# Reading side-chain swaps in a minibinder against a Rhodococcus anti-anti-sigma factor

Target, the anti-anti-sigma factor from Rhodococcus kyotonensis: MTTATVVFHDDLVDVSDATRRYGIDVEKYSPAYTVLRLRGEFDMTTLAELTDTLADLAAGDAATDVDLSGVTFLYSGAANALIDAAHDSHGRLRLFAPNRAVEVVFTALGAAQLLSVPTFASAWQSHAA

Starting binder, 63 residues: SSERVIDFYEEVIEAIQNGADEETIFEMISEFERTVNLSPSERRMLFYLFDLVRFIIYRRRRQ

Modelled complex:
């Protein structure tokens, strides 16, 4: 099975985790189940990386839980990319956002119903603890 | 966390739902910026709030 190791090009920036305001992490639990973890601030500068990641996941077959609990800010374009991915996948990509920063933007966009309530039986919830 | 800016987002969204026009909303945001000592992160949130407002108002007019 090919790993999802991605080599990011940050050779034009003095790379330090302390300077990055966002994170995108793909956690493959099985061929049939993946968790996409987003954290930090998602603005216009992060949109291409976010969109590419969502497109890759949408093209696959794995049930995918998108964990937005670590997102501190989500601009409208990033929110729309998530909304489109959820719709285009016909619910295979499910969005979880137990935080107000995401909820307020999704509510403003009329898409709050796309935000699922995490269950305690979720595999990523159990392993993340 | 920027709870006060999230609270303000909700206030702005409610004003739009109650029929406030773009000019009124931009004045609300400008007043908030003048009266609250905002961090750089909070200022970025306000910058993108203008974009969100335009998207919401424009979408409603296409109804």
């Amino acid at each position: 099975m090919t790993t999802a190791t991605v080599v990011f090009h940050d050779d034009l920036v003095d790379v330090s985790d302390a300077t990055r305001r966002y994170g995108i992490d793909v956690e493959k639990y099985s061929p049939a189940y993946t968790v996409l973890r987003l954290r930090g601030e998602f603005d216009m500068t992060t949109l291409a990386e976010l969109t590419d990641t969502l497109a890759d996941l949408a093209a696959g077959d794995a049930a995918t839980d998108v964990d937005l609990s670590g997102v501190t800010f989500l601009y409208s374009g990033a929110a729309n990319a998530l909304i489109d991915a959820a719709h285009d996948s016909h619910g295979r990509l499910r969005l979880f956002a137990p935080n107000r920063a995401v909820e307020v933007v999704f509510t403003a966009l009329g898409a709050a119903q796309l935000l699922s309530v995490p269950t305690f039986a979720s595999a990523w919830q159990s392993h993340a603890a | 966390s920027s709870e006060r800016v999230i609270d303000f987002y909700e206030e702005v969204i409610e004003a739009i739902q109650n029929g406030a026009d773009e000019e009124t909303i931009f004045e609300m945001i400008s007043e908030f910026e003048r009266t609250v000592n905002l961090s750089p992160s909070e200022r970025r949130m306000l910058f993108y709030l203008f974009d969100l407002v335009r998207f919401i108002i424009y979408r409603r007019r296409r109804q």

The site combines a hydrophobic helical patch (target A101, V104, V105, A108, L109) with loop aromatics F73 and Y75. Nearby are the target's charged E41, D43 and R100 and polar S76 and N80. The binder meets it with helices 1 and 3. Everything here rests on structure prediction, so both structures and outcomes are computed, not measured.

Swaps are always in the binder, and target residues are labelled as such. Each design is compared with the working design, the best so far.

## 1. I13V + R44P

I13, in helix 1, packs against target V104 and A108. R44, in helix 3, pairs with target E41 and lies against the like-charged target R21. The predicted verdict is strongly detrimental.

V13 reaches only A108, P44 has no steady contact, and I6 and D51 also lose contacts. Shortened packing and a proline-strained helix could both contribute.

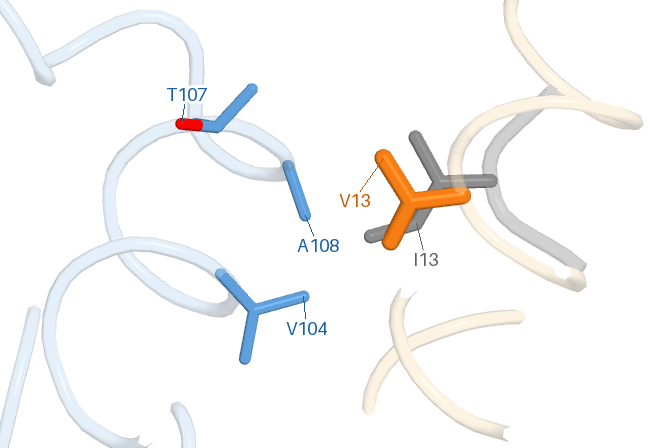
I13V near target V104, T107 and A108, with the old side chain gray, the new one orange and target residues blue. Here and below, any dashes link polar atoms that lie close in one sampled model; the text goes by what most predictions agree on, which may be fewer bonds.

## 2. F55E

F55, in helix 3, rests on target L109. The swap appears to raise predicted affinity, and this becomes the working design.

E55 still touches L109 and adds hydrogen bonds to target S76 and N80. A carboxylate probably suits this polar rim because it accepts bonds that a phenyl ring cannot.

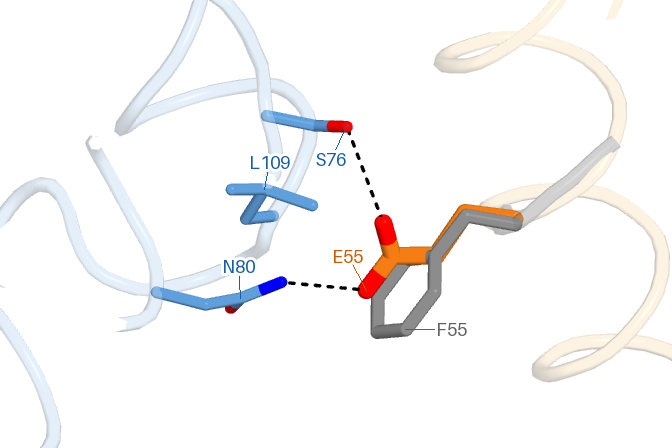
F55E with target S76, N80 and L109.

## 3. R44D + R59I

R44 bridges to target E41, while R59, further along helix 3, now only grazes target N80 and L109. The binder is predicted to bind less readily.

Neither replacement holds a steady contact. Trading a salt bridge for an acid near an acidic loop is a plausible cause, though R59I may share the blame.

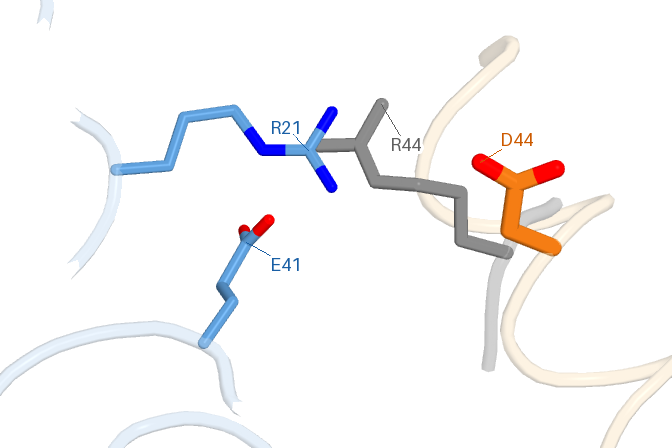
R44D with target R21 and E41.

## 4. Y9W

Y9, in helix 1, packs on target V104. The computed effect is a large loss.

W9 touches more, reaching target F73, V104 and V105, but Y48 loses a hydrogen bond to the backbone of target M44. The bulkier ring may disturb how helix 3 sits.

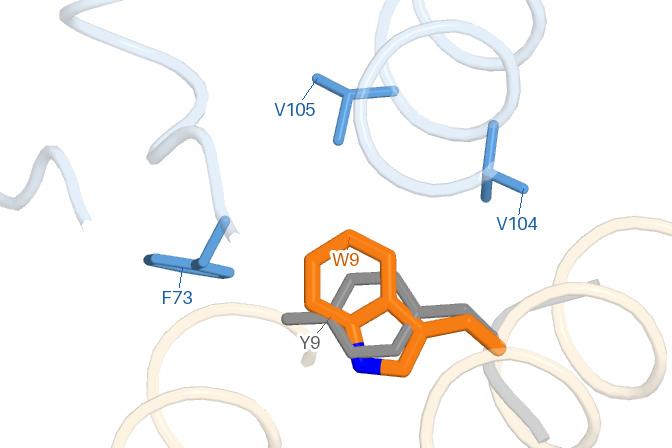
Y9W with target F73, V104 and V105, the old binder laid onto the new pose.

## 5. D7S + R44L + E55R

D7, in helix 1, pairs with target R100, R44 pairs with target E41, and E55 bonds to target S76 and N80. Modelled affinity ends up far lower.

The prediction no longer settles on a reliable complex. With several polar anchors changed together, no single swap can be blamed.

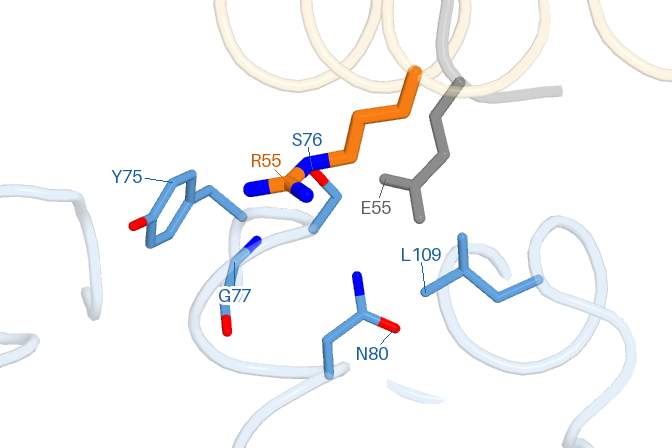
E55R with target Y75, S76, G77, N80 and L109, the variant laid onto the earlier design's pose.

## 6. L52I

L52, in the middle of helix 3, sits on target A108 and L109. This variant is expected to bind much less readily.

I52 contacts target F73 and S76 instead. A few contacts appear elsewhere, but M45 leaves target F73 and Y48 lets go of target M44. Isoleucine branches closer to the backbone than leucine, which likely shifts the packing along the helix.

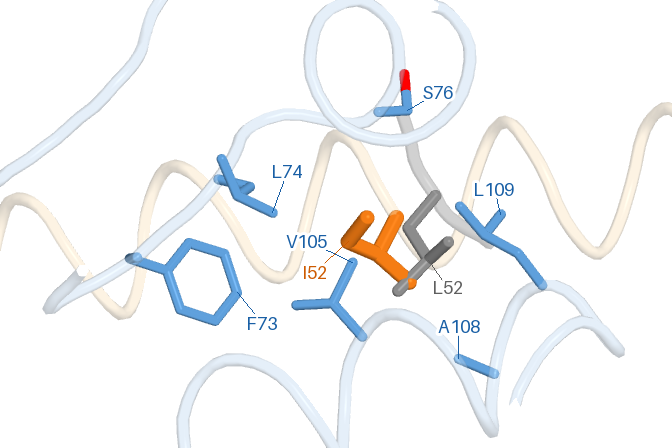
L52I with target F73, L74, S76, V105, A108 and L109.

## 7. R44E

R44 lies between an opposite charge, target E41, and a like one, target R21. Reversing it is predicted to be detrimental.

E44 gains a salt bridge to R21 but gives up E41 and sits close to target D43. The loop's acids apparently matter more than the lone arginine.

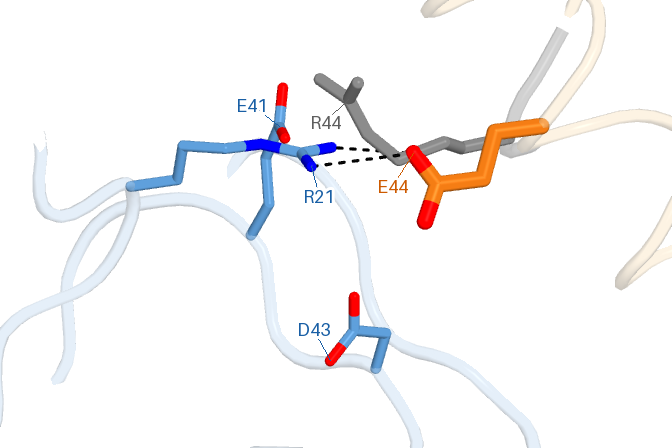
R44E with target R21, E41 and D43.

## 8. R44K + L52F

R44 pairs with target E41, and L52 covers target A108 and L109. Predicted affinity stays about where it was, so the working design stands.

K44 bridges to both target E41 and D43. F52 keeps leucine's partners and adds target S76 and V105. Both swaps seem to preserve the original roles, although a gain from one could mask a loss from the other.

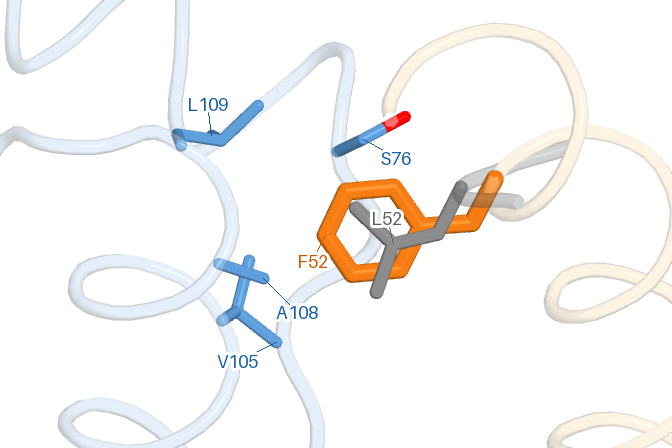
L52F with target S76, V105, A108 and L109.

## 9. I6Y + L52F + R59Y

I6, in helix 1, packs on target R100, A101 and V104. L52 covers target A108 and L109, and R59 brushes target N80 and L109. Binding is predicted to be far weaker.

No dependable pose emerges. Since design 8 tolerates F52, suspicion falls on the tyrosines or on the combined bulk of three rings.

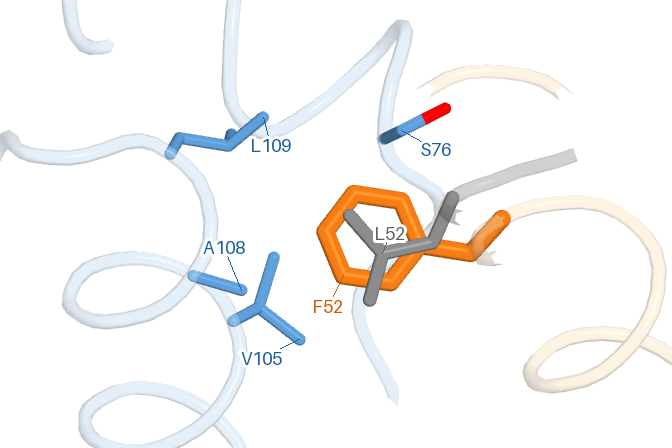
L52F with target S76, V105, A108 and L109.

## 10. E10Q + R44H + Y48T

E10, in helix 1, pairs with target R100, and R44 with target E41. Y48, in helix 3, nestles among target D43, M44, F73 and Y75 and bonds to the M44 backbone. The computed verdict is heavily unfavorable.

The binder's placement becomes uncertain. Threonine is probably too short to fill the tyrosine's space, but two salt-bridging charges are removed as well.

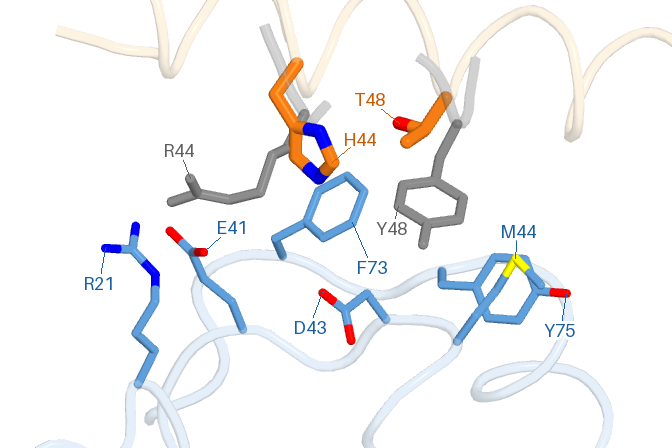
Y48T and R44H with target R21, E41, D43, M44, F73 and Y75.

## 11. R44F + Y48H + D51T

All three sit in helix 3: R44 at target E41, Y48 against the target's loops, and D51 hydrogen-bonded to target S76. Predicted affinity drops sharply.

Again there is no trustworthy complex to inspect. Histidine keeps a ring but lacks tyrosine's reach, and its effect cannot be separated from the other two.

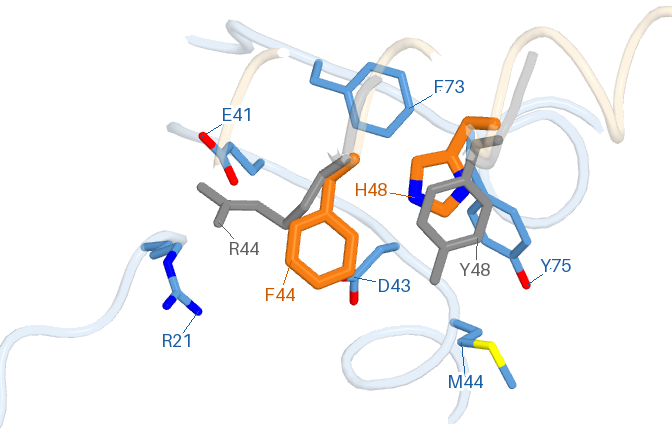
Y48H and R44F with target R21, E41, D43, M44, F73 and Y75, the variant laid onto the earlier design's pose.

## 12. E10M + E55N

E10 pairs with target R100, while E55 bonds to target S76 and N80. The model has this variant binding less readily.

M10 only skims target R100 and V104. N55 keeps target S76 and L109 but misses N80, perhaps because it is shorter. Either lost polar link could explain the decline.

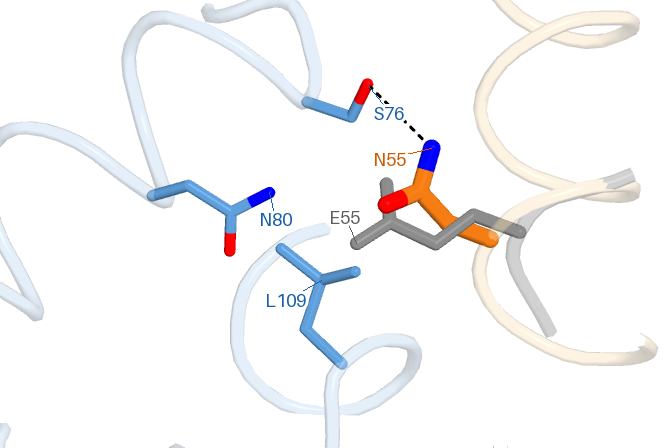
E55N with target S76, N80 and L109.

## 13. D7R + M45K + R62Q

D7 pairs with target R100, M45 in helix 3 packs on target F73, and R62 has no steady contact. The predicted verdict is beneficial, and all three carry into the working design.

K45 keeps F73 and adds a salt bridge to target E41, which R44 releases. S2 also bonds to E41, and Y9 gains target F73 and V105. Against that, R7 puts a like charge near R100 and E3 loses its bridge there, while Q62 makes no steady contact. Lysine's greasy stem and charged tip look well matched to this spot, but its contribution is not isolated.

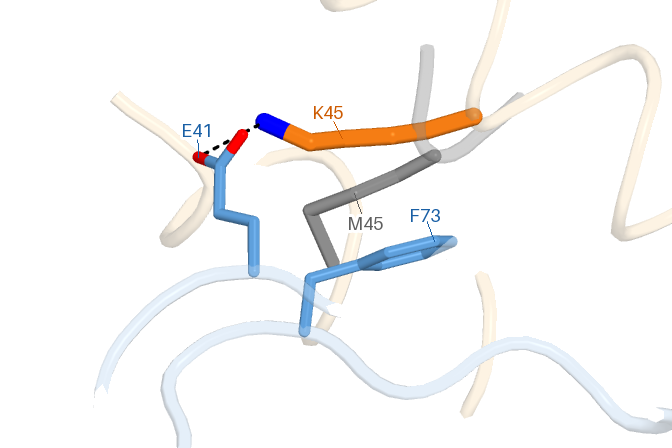
M45K with target E41 and F73.

## 14. I6L + F8H

In helix 1, I6 now packs on target R100 and A101, and F8 has no steady partner. Affinity is predicted to rise, so both swaps join the working design.

L6 touches the same residues, and H8 stays off the interface. E3 regains target R100, while S2 loses target E41 and Y9 loses target V105. Helix 1 may sit a little differently, but the contacts do not clearly explain the gain.

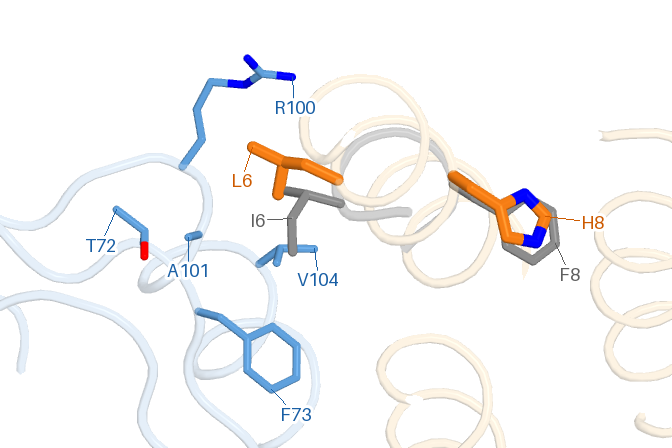
I6L and F8H with target T72, F73, R100, A101 and V104.

## 15. E3D + Y48E

E3, early in helix 1, bridges to target R100, and Y48 packs into the target's loops. Expected binding is much poorer.

The complex cannot be placed with confidence. E48 would remove the ring and put an acid near target D43, the likelier problem, though D3 also has less reach.

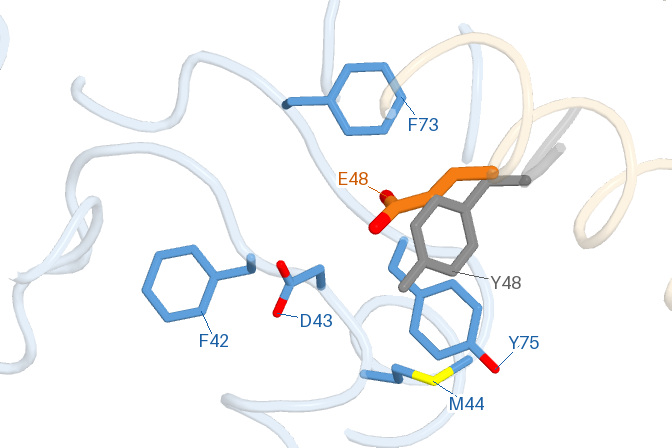
Y48E with target F42, D43, M44, F73 and Y75.

## 16. E10Q + Y48K + R59Y

E10 pairs with target R100 and touches target V104, Y48 fills its loop site, and R59 now hydrogen-bonds to target N80. The predicted effect is severely detrimental.

No convincing pose results. A positive charge at 48 does not rescue this combination, consistent with a need for tyrosine's shape, although the other swaps also give up useful chemistry.

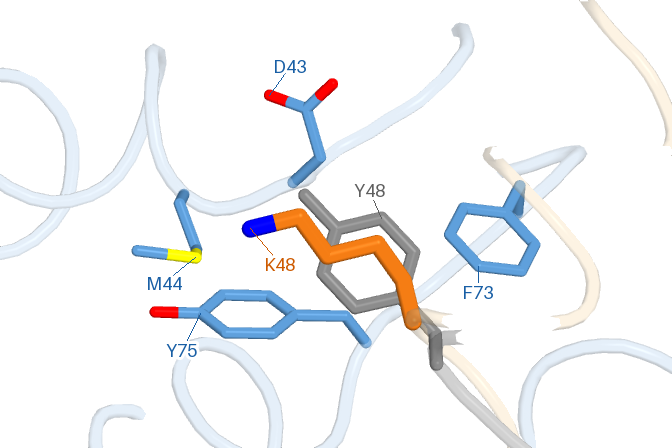
Y48K with target D43, M44, F73 and Y75, the variant laid onto the earlier design's pose.

## 17. D21S

Binder D21 sits in a loop with no steady target contact. Modelled affinity is essentially unchanged, and the swap is not kept.

S21 makes no steady contact either, as expected this far from the interface.

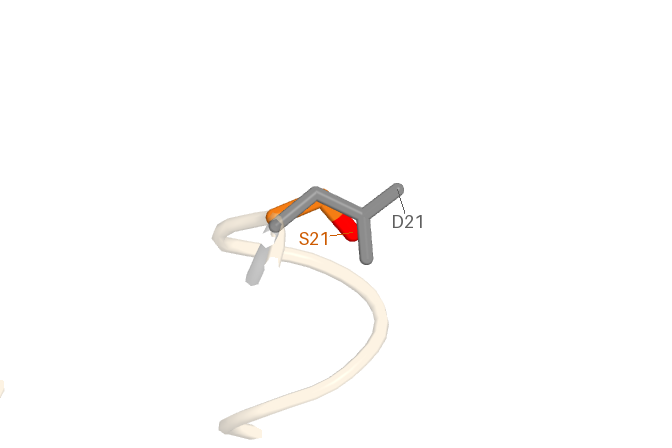
D21S, with no target residue close enough to draw.

## What this target wants

The best overall is design 14, carrying I6L + D7R + F8H + M45K + F55E + R62Q. It has a confidently modelled interface and is predicted to bind far better than the start.

Final binder: SSERVLRHYEEVIEAIQNGADEETIFEMISEFERTVNLSPSERRKLFYLFDLVREIIYRRRQQ

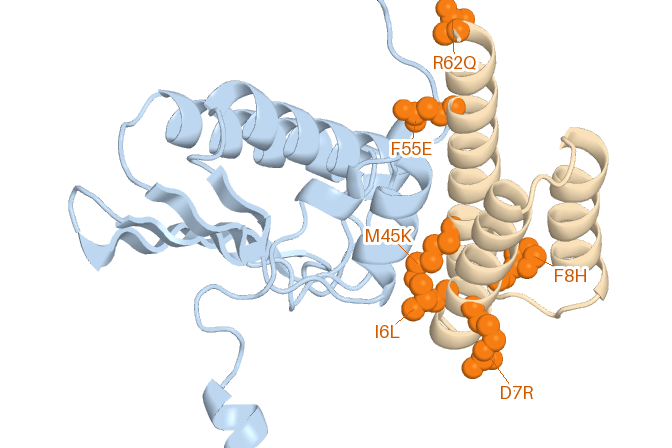
The final complex, target pale blue and binder pale orange, with side chains that differ from the start as orange spheres.

The predictions favor a closely fitted hydrophobic center. L6, Y9, I13, L52 and I56 cover the target's helical patch, and Y48 lies against target D43, M44, F73 and Y75. Every design replacing Y48 loses its pose, though always with other swaps present.

Around that center, they favor matched polar groups: acids at 3 and 10 for target R100, a positive side chain at 44 or 45 for target E41, and glutamate at 55 for target S76 and N80, with R59 also reaching N80. F55E is the only gain traced to a single swap.

They disfavor tryptophan at 9, isoleucine at 52 and an acid at 44. Extra contacts at one position are no guarantee of a predicted gain, so check what the neighbors lose.